# Side-chain edits in an antibody Fv against an HPr domain-containing protein

The target is an HPr domain-containing protein from Oscillospiraceae, possibly a single domain of it. Its site is mostly helical and rich in acidic residues, with some basic and hydrophobic side chains among them.

Target sequence: MRKEDIPKGIITNMIKAYIRINDLNDIKTLHEAALSCKYDLVVQSVTKILNPKSLMGIFGLGTKKTVSLVAKYDDKRDFLEKFGDLIST

Starting Fv: VH: QVQLVQSGAEVKKPGASVKVSCKAFGYTFTSSSVHWVRQAPGQGLEWVGWIYPRFDVANYAQKFQGRVTMTRDTSISTAYMELSRLRSDDTAVYYCARRDARIRILDIWGQGTMVTVSS VL: DIQMTQSPSSVSASVGDRVTIACRASESVGSSVNWYQQRPGKAPQLLIYAASKLASGVPSRFSGSGSGTDFTLTINSLQPEDFATYYCQQNFTSPYTFGGGTKLEIK

Backbone model:
């Protein structure tokens, strides 16, 4: 895997990345990508832990912030393919 | 105008390699994966693999492991699929397609590149 | 890899008929199934995504249903322009496999 843009801090059996949510389109993108995953996902902000597979859950996330996305899975290729558009630069 | 434009038809002999190009227009090339799908004459669609240009990461169907390489050149917004050690059953139309990240579909397809492998 | 088994492989029907095409995944894919229409000589085009959602511009005579492993595409009141081959695809996990296709022939 070429590593220039690969998120640091990946833990064994888990993948953690920082994602940027600028607007409601990013929330929709996060939700639709999450629905296509066979693995469990959690979105963590300073004040909340949310399930991105639940639209009502992530609608409360808000916008214009950077949050953590954690996958209970170790397939980095699948994760990047699904969430790459959102990964913070 | 969002579109993908592929290189022209190729005729190859068994044992050779072919490299098909797919140039992207009208969208940010690095922000979406590009999938490759082939279709032998009279047959169904077969997923070959994808490349995600931002990360230079590719994933291939097991059938093609060891024979396919997907690359890209971000300076010209172009993806490539190279298939080596060609055999007659590799004769097919090869499509590239962009995956729309929001609804998880192959929403923009190239016109297809016919690759014919014959002796 | 998740296998997508599509049936029937072909169907011959008349204008106005109702046609149902089935697709079965070898393991659960949730609702992550797309359906494509391919006309002769053309690239495939999306009909249905997320198992049941119509793509923009797709006539309402097309519908999709299912979740888990069993999915269907239904065409109500078949029209002459529906002569094409139809493919399901799972987009739940890579490799994103297609069904074998169903060729719809108009009598």

All structures and changes in binding described here are computed predictions rather than measurements. Numbering runs sequentially along each chain. Antibody residues are labelled heavy or light, and all others belong to the target. Each mutant is built from and compared with the baseline, the best design up to that point.

## Heavy alanine 58 to aspartate

This CDR-H2 edit is predicted to be neutral. The alanine only grazes Arg77, whereas the aspartate forms a salt bridge and a backbone hydrogen bond with it. The added contacts bring no clear benefit, and the edit is dropped.

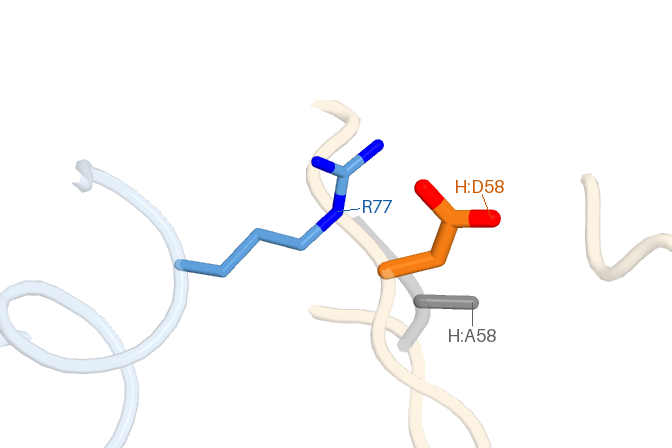
Heavy alanine 58 to aspartate beside Arg77, with the old side chain gray, the new one orange and target residues blue. These views use one predicted model apiece and draw its polar contacts as dashes; the discussion ignores those that don't recur across predictions.

## Heavy tyrosine 52 to lysine and heavy arginine 99 to threonine

Predicted binding is essentially unchanged, so the baseline stands. The lysine replaces the tyrosine's hydrogen bonds to Asp85 with a salt bridge, while the threonine loses the arginine's bond to the Glu81 backbone. The pose shifts, and new contacts with Asp26 and Thr29 may compensate.

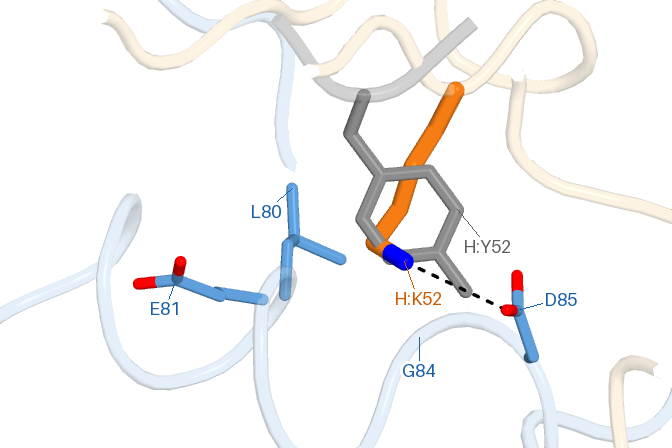
Heavy tyrosine 52 to lysine, with Leu80, Glu81, Gly84 and Asp85.

## Heavy valine 57 to alanine and light glycine 30 to serine

Predicted affinity increases, and both edits enter the baseline. The serine hydrogen-bonds to Glu32, where glycine has no lasting contact, and light Phe92 gains contacts with Leu35 and Ser36. The alanine gives up most of the valine's packing against Arg77 and Leu80. A hydroxyl suits a carboxylate partner and may explain the gain, but neither edit is tested alone.

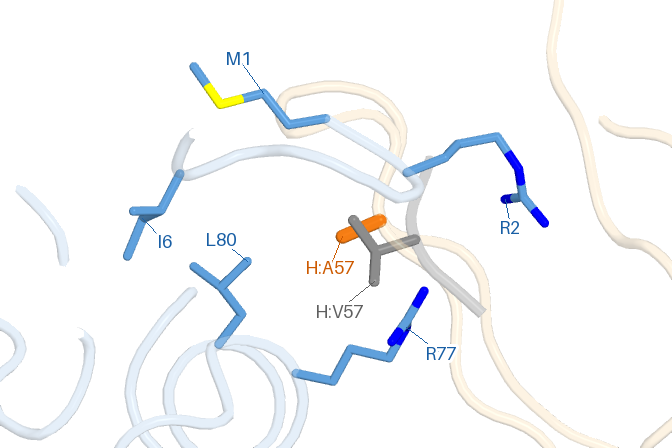
Heavy valine 57 to alanine, with Ile6, Arg77 and Leu80.

## Heavy aspartate 56 to phenylalanine and heavy alanine 101 to tryptophan

This pair is predicted to be deleterious and is discarded. Heavy position 56 makes no persistent contact with either side chain. The tryptophan keeps the alanine's contact with Asp85 and also reaches Asp26. A bulky ring may be a poor neighbour for two carboxylates that favor water, although the phenylalanine could also contribute.

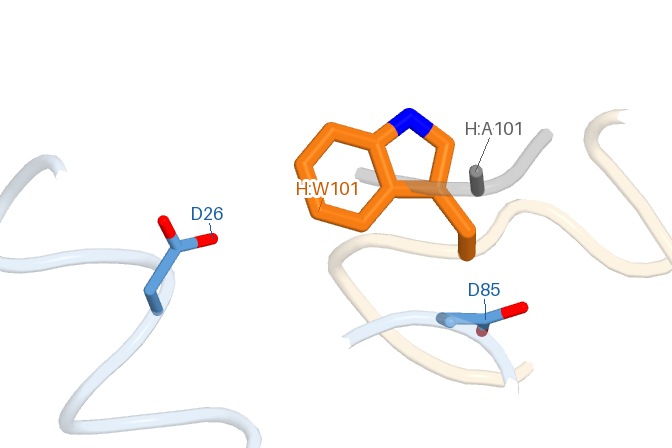
Heavy alanine 101 to tryptophan, with Asp26 and Asp85.

## Heavy phenylalanine 55 to leucine and light phenylalanine 92 to methionine

The mutant shows a large predicted loss and is set aside. In the baseline, heavy Phe55 rests against Leu80, Gly84 and Ile87, and light Phe92 against Leu35 and Ser36. Flat rings may cover these patches better than aliphatic chains, but the mutant cannot be placed reliably, so its contacts are unknown.

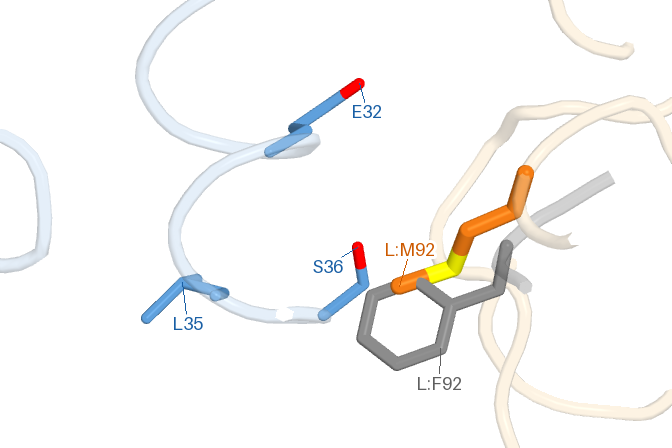
Light phenylalanine 92 to methionine, with Glu32, Leu35 and Ser36.

## Heavy aspartate 56 to serine and light threonine 93 to histidine

Predicted affinity stays about level, and neither edit is kept. The histidine trades the threonine's hydrogen bond to Lys82 for one to Tyr73, and also lies against Lys38 and Asp78. The serine makes no stable contact. As the pose shifts, new bonds to Glu81 may balance the contacts heavy Arg54 loses with Ser88 and Thr89.

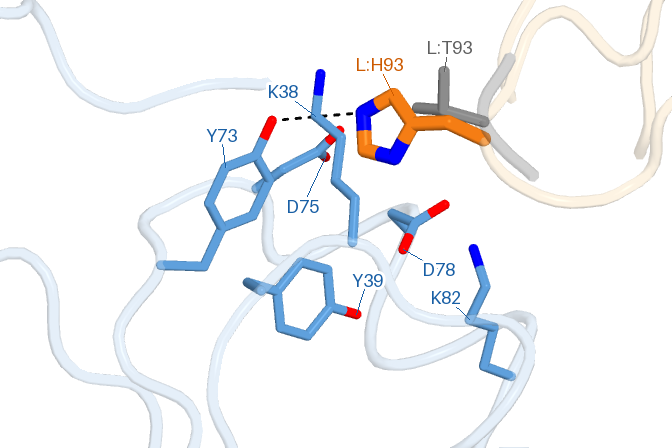
Light threonine 93 to histidine, with Lys38, Tyr73, Asp78 and Lys82, and the old binder overlaid on the new pose.

## Heavy tryptophan 50 to tyrosine and heavy arginine 104 to aspartate

Predicted binding is far weaker, leaving the baseline in place. Before the edits, the tryptophan packs against Leu80 and Glu81, and the arginine against Thr29. No dependable pose emerges afterwards. The smaller ring, the negative charge facing an acidic surface, or both could be responsible.

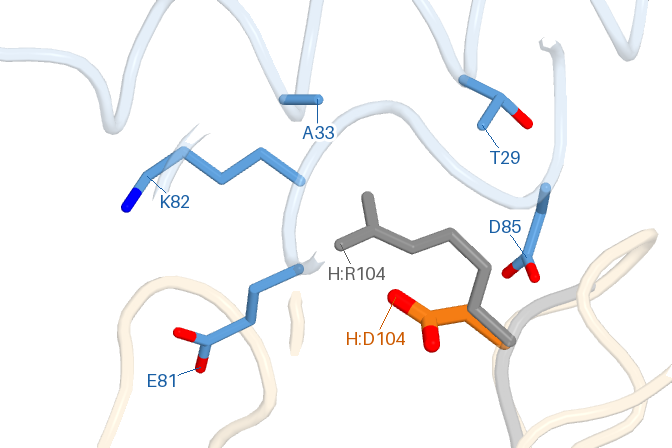
Heavy arginine 104 to aspartate, overlaid on the baseline pose, with Thr29, Glu81 and Asp85.

## Heavy arginine 99 to leucine and light serine 94 to asparagine

Together these edits are predicted to be neutral and are not retained. The leucine loses the arginine's salt bridge to Asp85 and its bond to the Glu81 backbone. The asparagine hydrogen-bonds to Asp78, replacing the serine's bond to Glu81. In the shifted pose, heavy Ser33 and heavy Tyr52 engage Glu81, perhaps offsetting the losses.

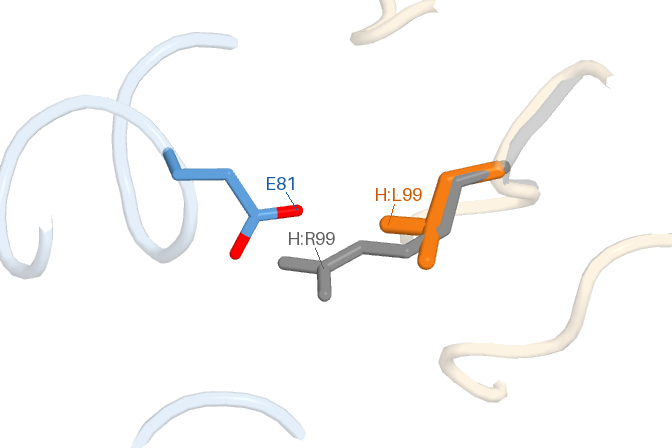
Heavy arginine 99 to leucine, with Glu81, and the old binder overlaid on the new pose.

## Light phenylalanine 92 to aspartate

Predicted affinity decreases, so the phenylalanine stays. The aspartate forms a salt bridge with Lys38 but abandons Leu35 and Ser36. The pose moves, and light Ser30 loses its bond to Glu32. This single edit suggests that aromatic packing is worth more here than an ion pair.

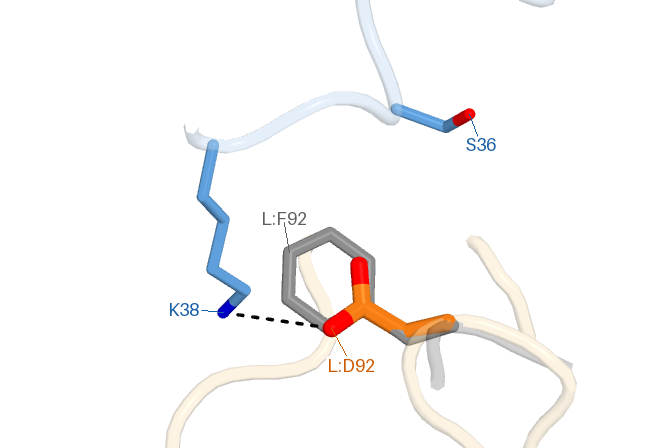
Light phenylalanine 92 to aspartate, with Ser36 and Lys38, and the old binder overlaid on the new pose.

## Heavy arginine 99 to phenylalanine and heavy aspartate 100 to glutamate

The result is a predicted loss, and both edits are dropped. The phenylalanine lacks the arginine's bonds to Glu81 and Asp85, while either acid at heavy position 100 only brushes Asp85. The pose shifts, breaking light-chain hydrogen bonds to Glu32 and Lys82. Since other mutants tolerate losing this arginine, the wider disruption is the likelier cause.

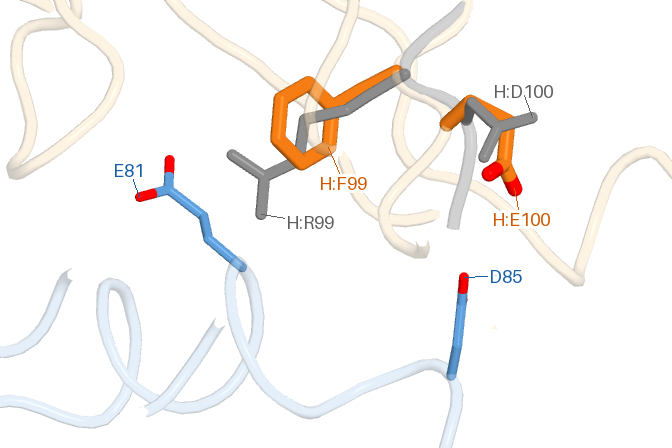
Heavy arginine 99 to phenylalanine and heavy aspartate 100 to glutamate, with Glu81 and Asp85, and the old binder overlaid on the new pose.

## Light threonine 93 to arginine

Little changes in predicted binding, and the threonine remains. The arginine exchanges a hydrogen bond to Lys82 for one to the Ser36 backbone. It also lies against Lys38, where repulsion between like charges may cancel the extra packing.

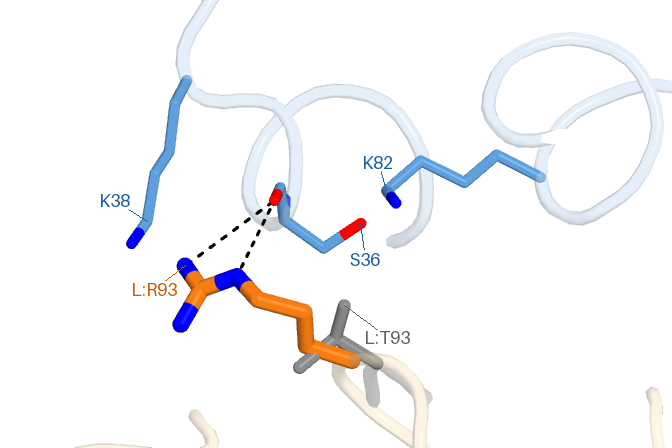
Light threonine 93 to arginine, with Ser36, Lys38 and Lys82.

## Heavy isoleucine 51 to tyrosine

The edit is predicted to be neutral and is not carried forward. Neither side chain touches the target consistently, and the few contacts gained and lost elsewhere appear to balance.

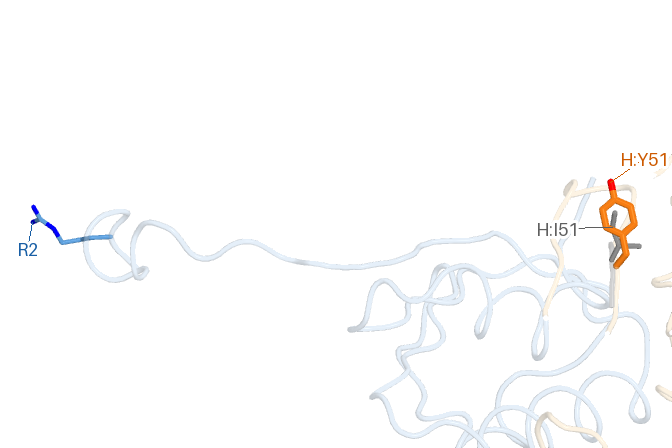
Heavy isoleucine 51 to tyrosine, with Arg2.

## Heavy aspartate 56 to asparagine and heavy arginine 104 to aspartate

Predicted affinity decreases sharply, and the baseline holds. Heavy Asp56 has no regular target partner, whereas heavy Arg104 contacts Thr29; the mutant has no trustworthy pose. Both mutants carrying this charge reversal fare very poorly, which points to repulsion from Glu81 and Asp85, although the edit is never isolated.

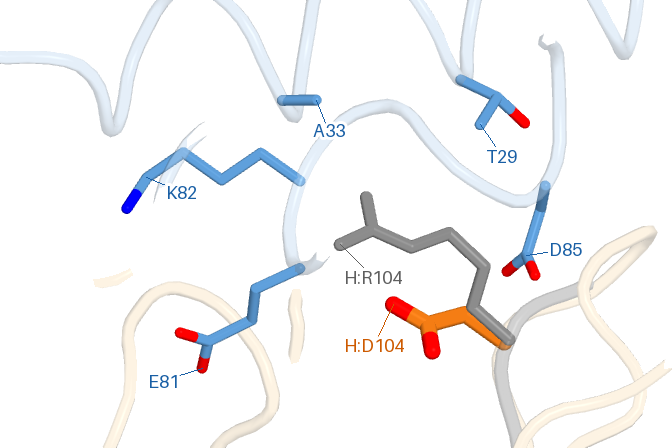
Heavy arginine 104 to aspartate, overlaid on the baseline pose, with Thr29, Glu81 and Asp85.

## Heavy arginine 102 to lysine

Predicted binding is stronger, and this mutant becomes the baseline. The arginine forms a salt bridge with Asp23 alone. The lysine bridges both Asp23 and Asp26, packs against Asn25 and makes a backbone hydrogen bond to Thr29. Because the charge is unchanged, the gain probably reflects fit, with the compact ammonium group better placed to reach both carboxylates.

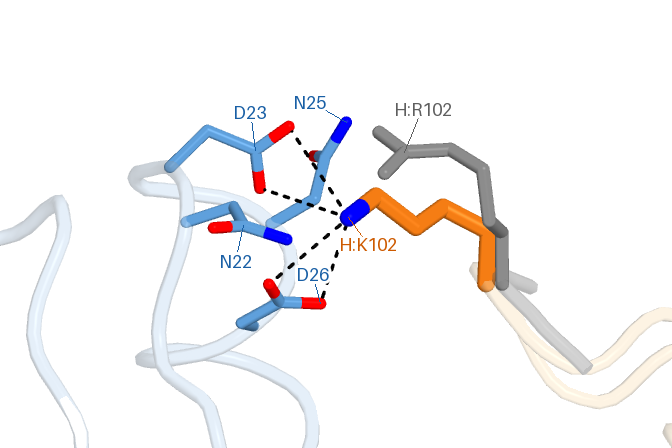
Heavy arginine 102 to lysine, with Asp23, Asn25 and Asp26.

## Heavy asparagine 59 to lysine and heavy alanine 101 to serine

The pair is predicted to be beneficial and joins the baseline. The asparagine scarcely reaches Glu81, but the longer, positive lysine forms salt bridges with Asp78 and Glu81. The serine sits against Asp85 as the alanine does, and heavy Arg99 loses its bonds to Glu81 and Asp85. The new salt bridges are a plausible cause, though the two edits cannot be separated.

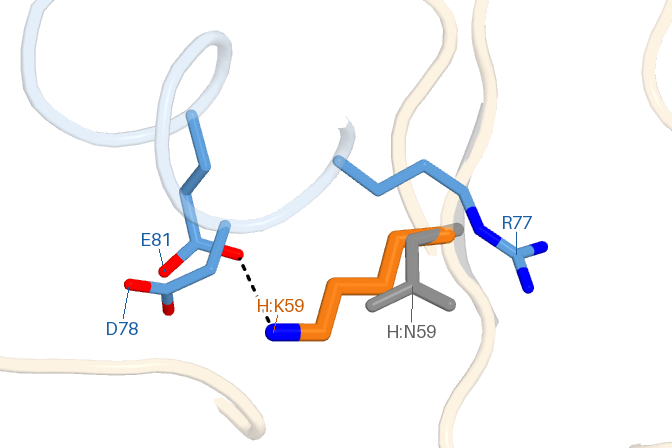
Heavy asparagine 59 to lysine, with Arg77, Asp78 and Glu81.

## Heavy arginine 54 to methionine and light serine 94 to histidine

A large predicted loss follows, and neither edit is adopted. In the baseline, the arginine hydrogen-bonds to the backbone of Ile87 and Ser88, and the serine to Glu81. Methionine's side chain cannot donate such bonds, and histidine may crowd Glu81. The mutant's pose is too uncertain to distinguish these explanations.

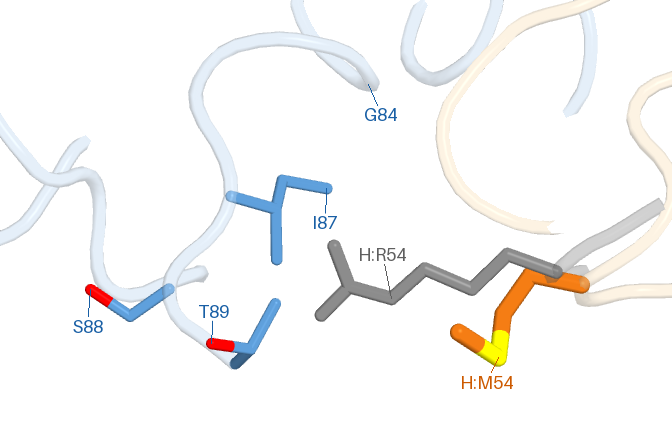
Heavy arginine 54 to methionine, overlaid on the baseline pose, with Ile87, Ser88 and Thr89.

## The final design

The best design combines heavy valine 57 to alanine, heavy asparagine 59 to lysine, heavy alanine 101 to serine, heavy arginine 102 to lysine and light glycine 30 to serine. Its predicted binding is far stronger than that of the starting Fv, and its interface is modelled with confidence.

Final Fv: VH: QVQLVQSGAEVKKPGASVKVSCKAFGYTFTSSSVHWVRQAPGQGLEWVGWIYPRFDAAKYAQKFQGRVTMTRDTSISTAYMELSRLRSDDTAVYYCARRDSKIRILDIWGQGTMVTVSS VL: DIQMTQSPSSVSASVGDRVTIACRASESVSSSVNWYQQRPGKAPQLLIYAASKLASGVPSRFSGSGSGTDFTLTINSLQPEDFATYYCQQNFTSPYTFGGGTKLEIK

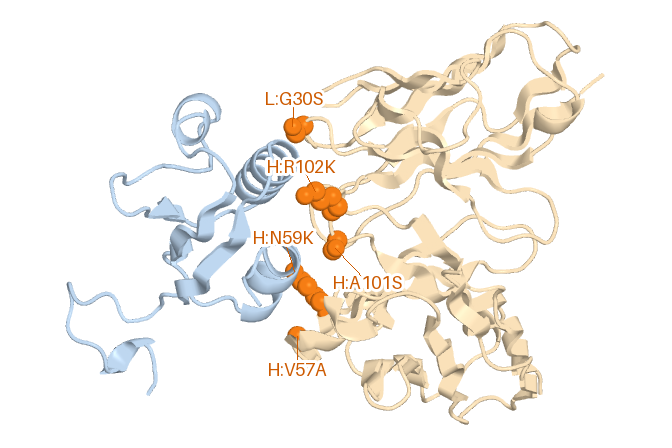
The final complex, with the target pale blue, the binder pale orange and the changed side chains as orange spheres.

## What this target wants from a binder

The predictions favor positive charges and hydrogen-bond donors facing the target's acids. Heavy Lys102 pairs with Asp23 and Asp26, heavy Lys59 with Asp78 and Glu81, and heavy Arg104 with Asp85. Light Ser30 and light Ser32 offer small hydroxyl groups to Glu32, while heavy Trp50, light Ser94 and light Tyr96 converge on Glu81. Heavy Tyr52 bonds to Asp85, and heavy Arg54 holds the backbone of the target's terminal loop.

They also favor aromatic rings on the hydrophobic patches: light Phe92 at Leu35 and, less certainly, heavy Phe55 at Leu80 and Ile87. Heavy positions 51 and 58 and light position 93 tolerate the edits tried, without benefit.

The predictions argue against aspartate at light position 92 and, from paired edits, against aspartate at heavy position 104, bulky rings at heavy positions 99 and 101, and replacing heavy Arg54 and light Ser94 together. An added salt bridge does not guarantee a predicted gain, and appears most useful where existing packing is preserved.